Engineer: A tryptophan flanked in sequence by a cysteine marks this site on a tetratricopeptide repeat protein from Gilvimarinus.

The target is: MNRTLLFLIFFTLVSCSQDSDHERASKLLFGSSNPDDHSEGFSVLYKEYENGSAYSAGKIGWAYQKGLSVEANLSKALELYHFAARKGMTYWQYMLAHAYEMGYLGLEKSSEQRDYWLNYKSKVHIDIYECWVEYYYSKGFYPENPEMEKLYREKCKNS

The starting minibinder is: MSKKEKKVRKRIKKLFKRLFKSGKMPPAGIDIFGKLDDAADIAEDDPDLAMEALDDIEKELEELEKQ

A model of the two together, with the target as the first chain:
Amino acid sequence: MNRTLLFLIFFTLVSCSQDSDHERASKLLFGSSNPDDHSEGFSVLYKEYENGSAYSAGKIGWAYQKGLSVEANLSKALELYHFAARKGMTYWQYMLAHAYEMGYLGLEKSSEQRDYWLNYKSKVHIDIYECWVEYYYSKGFYPENPEMEKLYREKCKNS
Amino acid sequence: MSKKEKKVRKRIKKLFKRLFKSGKMPPAGIDIFGKLDDAADIAEDDPDLAMEALDDIEKELEELEKQ
Repeated sequence: MNRTLLFLIFFTLVSCSQDSDHERASKLLFGSSNPDDHSEGFSVLYKEYENGSAYSAGKIGWAYQKGLSVEANLSKALELYHFAARKGMTYWQYMLAHAYEMGYLGLEKSSEQRDYWLNYKSKVHIDIYECWVEYYYSKGFYPENPEMEKLYREKCKNS
Repeated sequence: MSKKEKKVRKRIKKLFKRLFKSGKMPPAGIDIFGKLDDAADIAEDDPDLAMEALDDIEKELEELEKQ
């Protein structure tokens, strides 16, 4: 089975799962005001994470950070964010890179870890990091820091 | 890098910026971001397949923007 066929099969299977069960679970957990919906959505996403889903791992990590359906737990959130980042999700690699730079989320400040995650994939550059740091501030991943958010807004405009 | 791959990556960058500007909450943003990320991985080996994936991703983003 060639590499292109493997990617097609993987892409199709992952996309189909995310479009039906995953999307529904995500809406239940993050888009409902009903606690029973939160618990159902969390349970489905957690099972997907146990089966190796990086998409679900990152979302469950955010649920632990915010205390959605579970008691807030930054240590658990970080484990899940690192799992998703190790699986190749640039979203979490960029989020972690700046969190390490600043020492957010209970992390020990580390420029070495920032550089590790920022350069993890060695991809031909899609120069979007600064825009996404601003996004992470605006959506509450980090402690409020209006000066840093403004700085990255300006960096994003110049990228 | 091939001319086709460069074209794919330029389109991916535009779609990432479009997703950012949409301001959507993390759950939906995570999904589309991840699909764009996967398309970038595919583009290295199969830029035509990556371009097909981007058409579908763009439709999903258009639907998200309407919400």

Analyst: That is the target's Trp132, contacted by the binder's first two helices. All structures and binding effects here are computed, not measured.

Engineer: What does I30V/D31F/F33Y do?

Analyst: It gives a far poorer predicted binder, with no reliable pose. In the starting binder's second helix, Ile30 and Phe33 rest against the target's Tyr91 and its neighbors, and Asp31 pairs with target Lys59. Packing and charge change together, so no single substitution takes the blame.

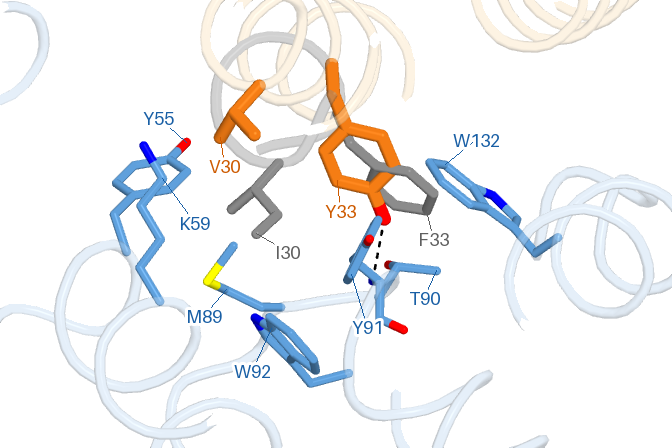
F33Y and I30V near target Tyr91, Trp92 and Trp132, with old side chains gray, new ones orange and target residues blue. Dashes in these pictures mark polar contacts in a single prediction; the text counts only contacts that most of the models share.

Engineer: And K35E, along the same helix?

Analyst: The modelled interaction gets weaker. The salt bridge to target Asp19 goes, as do hydrogen bonds from binder positions 34, 35 and 38 to target Tyr55. Putting an acid where a base met Asp19 probably unsettles this stretch.

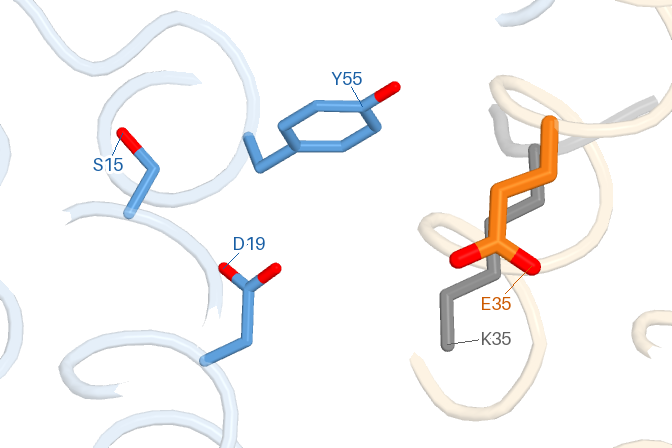
K35E beside target Asp19 and Tyr55.

Engineer: How about K13D/F16L/I30M?

Analyst: It ranks far lower and has no dependable pose. In the binder's first helix, Lys13 and Phe16 had covered the target loop from Ile126 to Ile128. Smaller side chains and an acid near target Asp127 may hurt, but the round cannot separate the substitutions.

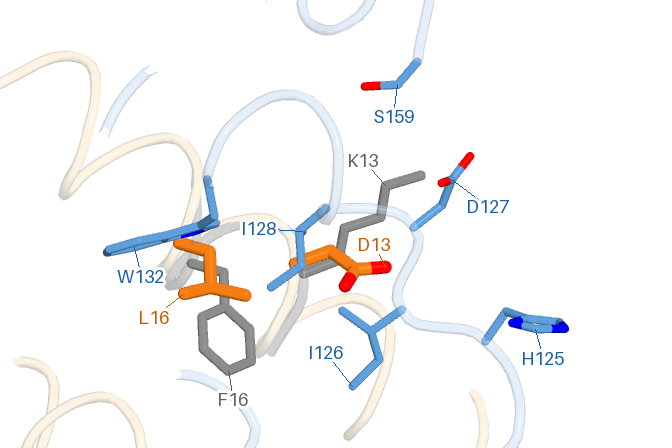
K13D and F16L, laid onto the earlier pose, near target Ile126, Asp127 and Ile128.

Engineer: What about F33L alone?

Analyst: The calculation disfavors it. Binder Phe33 reaches the target's Thr90, Tyr91, Tyr94, Ile128 and Trp132. Leucine keeps only Tyr91 and Trp132, and the pose shifts, suggesting that it underfills this largely aromatic pocket.

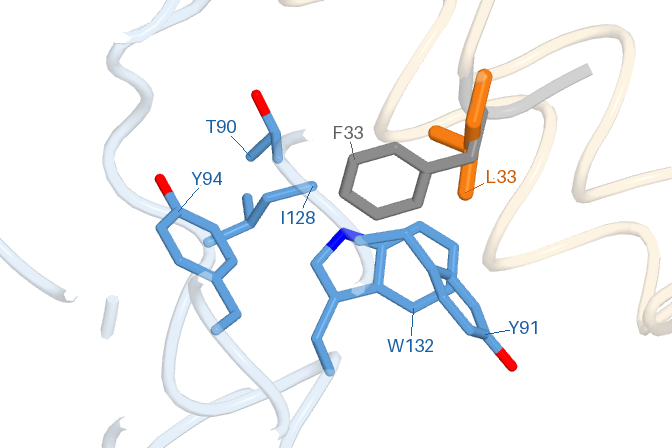
F33L among target Tyr91, Tyr94 and Trp132.

Engineer: And F33W?

Analyst: It is predicted to impair binding. Tryptophan keeps the pocket contacts and adds a hydrogen bond to target Thr90, but the binder's first connecting loop loses backbone bonds to target Tyr135 and Lys139. The pocket seems sized for phenylalanine.

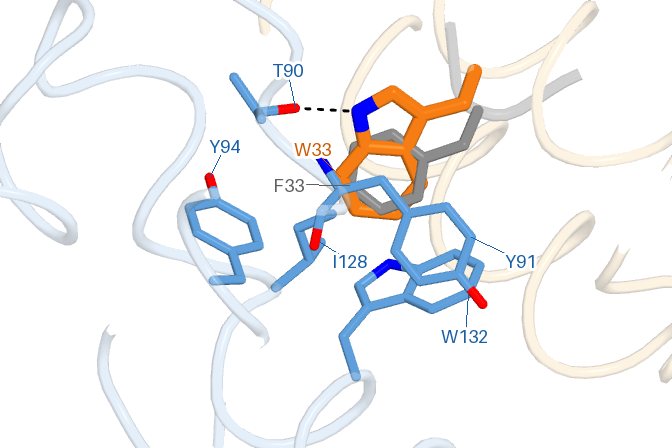
F33W among target Thr90, Tyr91 and Trp132.

Engineer: What happens with K13D/F20V/I30A?

Analyst: This variant ranks lower. Binder Asp13 sits near the like-charged target Asp127. Val20 trades target Cys156 for Tyr135, while Ala30 keeps target Tyr91 but loses Lys59 and Trp92. Repulsion and thinner packing could both contribute.

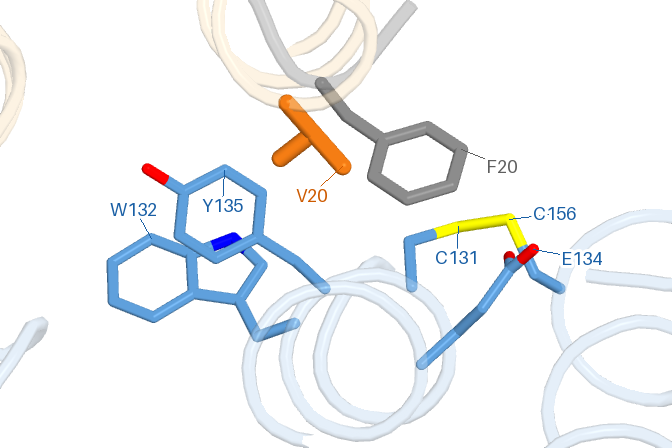
F20V near target Cys131, Trp132, Tyr135 and Cys156.

Engineer: What of M1F, at the binder's tip?

Analyst: The modelled interaction gets much weaker, and no convincing pose emerges. Binder Met1 lay against target Val124, a modest contact that does not explain so large an effect.

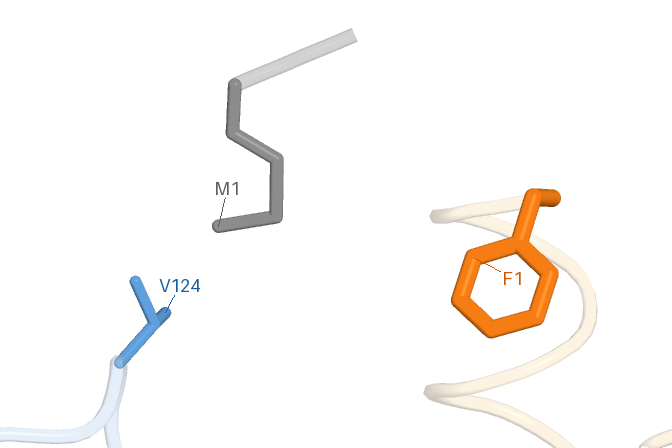
M1F, laid onto the earlier pose, beside target Val124.

Engineer: How does G34D/I42M/Q67L fare?

Analyst: It is a far better predicted binder and becomes the incumbent. In the second helix, Gly34 offered only a backbone bond to target Tyr55. Asp34 lies against target Met89 and hydrogen-bonds to the backbone of Thr90 and Tyr91. Binder Met25 also gains target Tyr91 and Tyr135, while Met42 and Leu67 make no lasting contact in this model. Aspartate anchoring the backbone is a plausible cause, but no variant isolates it.

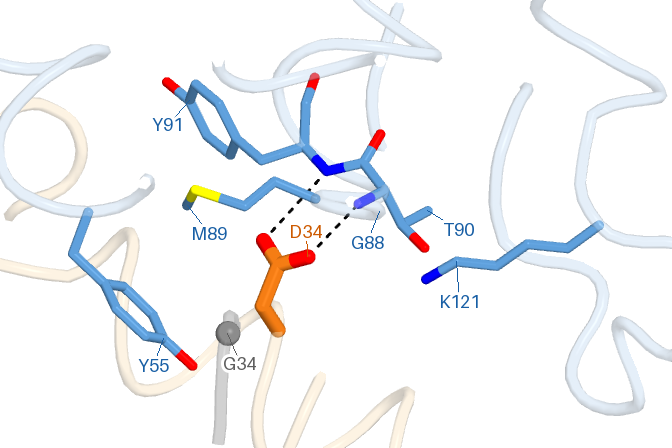
G34D near target Tyr55, Met89, Thr90 and Tyr91.

Engineer: On that incumbent, what does A28F do?

Analyst: The calculation strongly disfavors it. Binder Ala28, early in the second helix, had no stable contact. Phenylalanine reaches the target's Ser26, Lys27 and Phe30, but binder Met25 loses target Tyr91 and Tyr135. The added bulk may displace the neighboring loop.

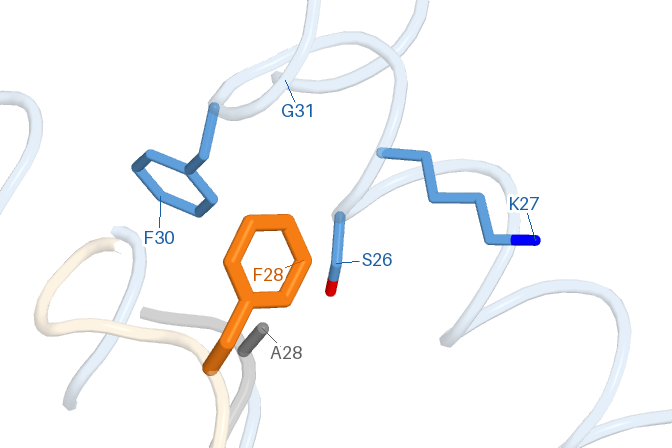
A28F against target Ser26, Lys27 and Phe30.

Engineer: And R9S, in the first helix?

Analyst: The ranking is essentially unchanged, so the incumbent stays. Binder Arg9 leaned on target Ile126, which serine only grazes. That contact appears dispensable.

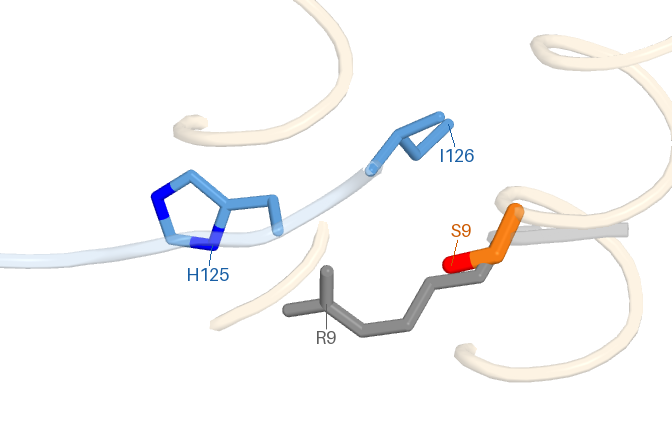
R9S near target His125 and Ile126.

Engineer: What about I30M by itself?

Analyst: Predicted binding holds about level, and it is not carried forward. Methionine keeps isoleucine's contacts with target Tyr91 and Trp92 and adds Lys59, while binder Phe33 loses target Tyr94. Either hydrophobic side chain seems to fit here.

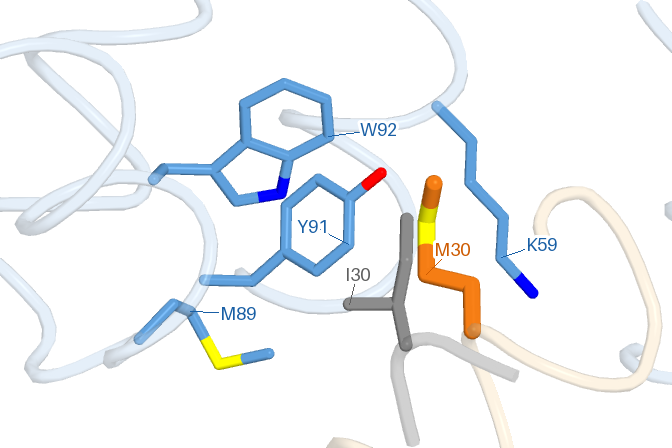
I30M near target Lys59, Tyr91 and Trp92.

Engineer: How does K24A do, in the first connecting loop?

Analyst: It is predicted to improve binding and becomes the incumbent. Binder Lys24 scarcely met target Tyr135, whereas Ala24 bonds to it through the backbone. Binder Met25 moves from the target's Tyr91 and Tyr135 to Lys139 and Phe141, and binder Pro26 gains target Phe30. A shorter, uncharged side chain may let the loop settle.

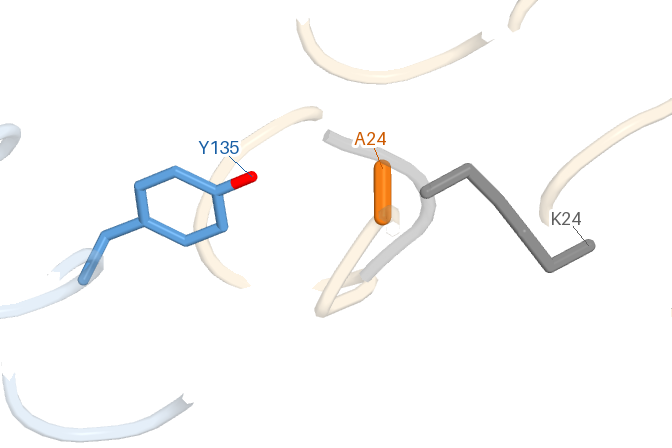
K24A beside target Tyr135.

Engineer: And D37V?

Analyst: The result is a poorer predicted binder. In the second helix, Asp37 hydrogen-bonds to target Thr90 and pairs with Lys121. Valine can do neither and merely rests on Thr90. The pose shifts and the binder's loop loses target Lys139, so this spot probably needs its polar partner.

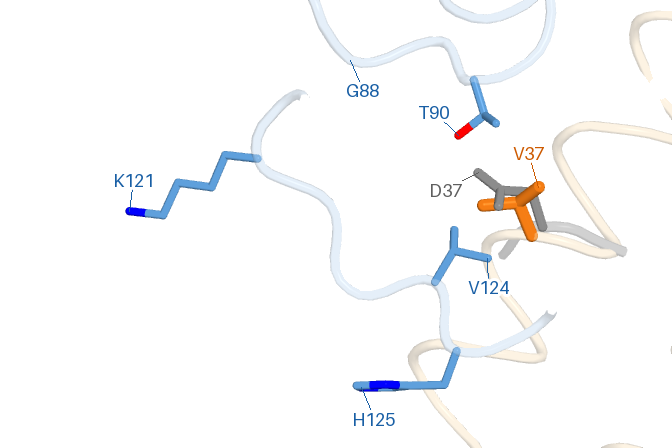
D37V near target Thr90 and Lys121.

Engineer: What does L54A do, in the third helix?

Analyst: The calculation is about indifferent, and the incumbent stands. Neither leucine nor alanine keeps any contact with the target, which fits a position outside the interface.

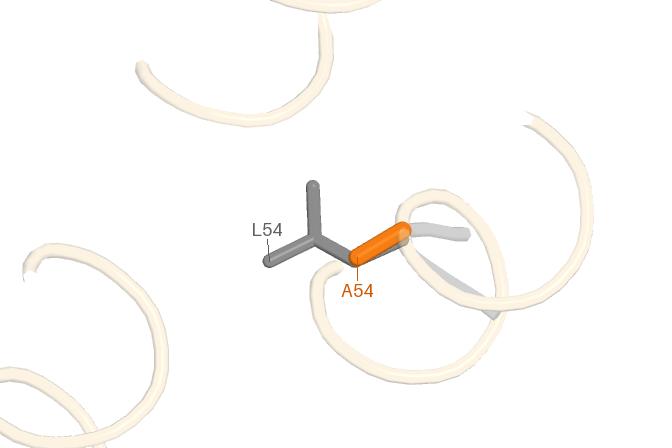
L54A, with no target residue close enough to draw.

Engineer: How about F16I/K17L/L49Q?

Analyst: It ranks much lower. Binder Ile16 keeps target Ile128 but loses Ile126, and Gln49, in the third helix, gives up leucine's contact with target Leu8. Binder Leu17 gains firmer contact with target Ile128 and Cys131, while Phe20 loses Ile128. Lost hydrophobic packing may outweigh the gain, though the individual effects are unresolved.

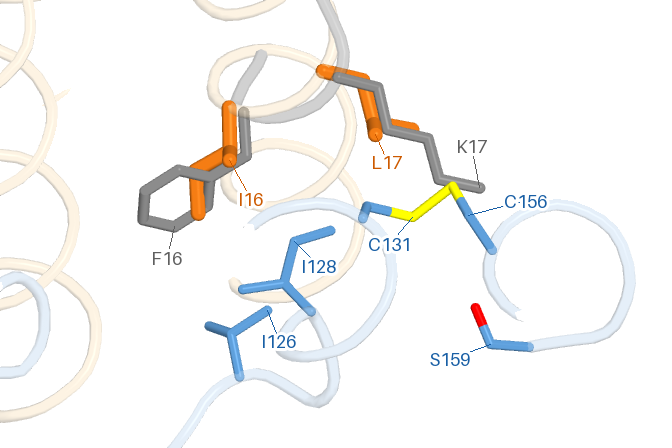
F16I and K17L near target Ile126, Ile128 and Cys131.

Engineer: And F33Y/K35N/A39I?

Analyst: The modelled interaction gets far weaker, with no trustworthy pose. Binder Lys35 and Ala39 have no persistent target contact in the incumbent, whereas Phe33 fills the aromatic pocket. Tyrosine's hydroxyl may fit poorly there, but both rounds containing it include other substitutions.

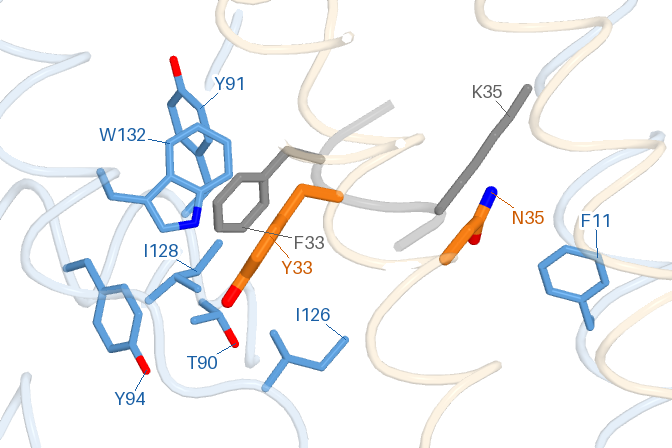
F33Y and K35N, with target Tyr91, Tyr94 and Trp132 among the residues drawn.

Engineer: Which design is best overall?

Analyst: The one carrying K24A/G34D/I42M/Q67L, a far better predicted binder than the start, with a confidently modelled interface.

Its sequence is: MSKKEKKVRKRIKKLFKRLFKSGAMPPAGIDIFDKLDDAADMAEDDPDLAMEALDDIEKELEELEKL

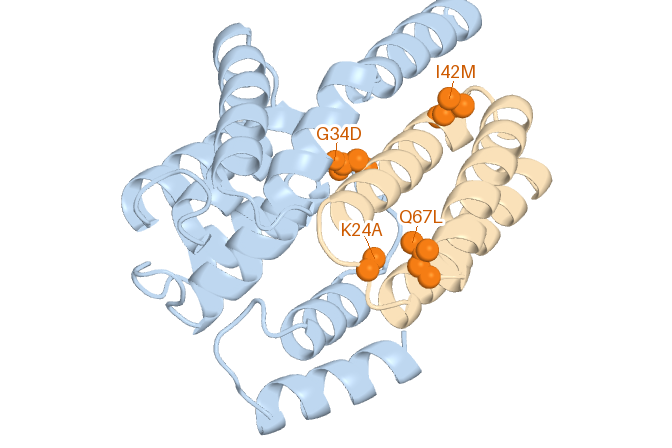
The final complex, target pale blue and binder pale orange, with changed side chains as orange spheres.

Engineer: So what does this target want?

Analyst: The predictions favor a hydrophobic center, with binder Phe33 in the pocket by target Tyr91 and Trp132, and isoleucine or methionine at binder position 30. Binder Phe16 and Phe20 cover the target's Ile126, Ile128 and Trp132, though both were changed only in combinations.

Around that center, they favor binder Asp37 facing target Thr90 and Lys121, and alanine over lysine at binder position 24, whose backbone meets target Tyr135. Binder Asp34, by target Met89, and Met42, which reaches target Phe11 in the final model, belong to the most favored set of substitutions, with the credit undivided.

They argue against leucine or tryptophan at binder position 33, phenylalanine at 1 or 28, valine at 37 and glutamate at 35. Added contacts often fail to help when the binder's first connecting loop loses its hold on the target.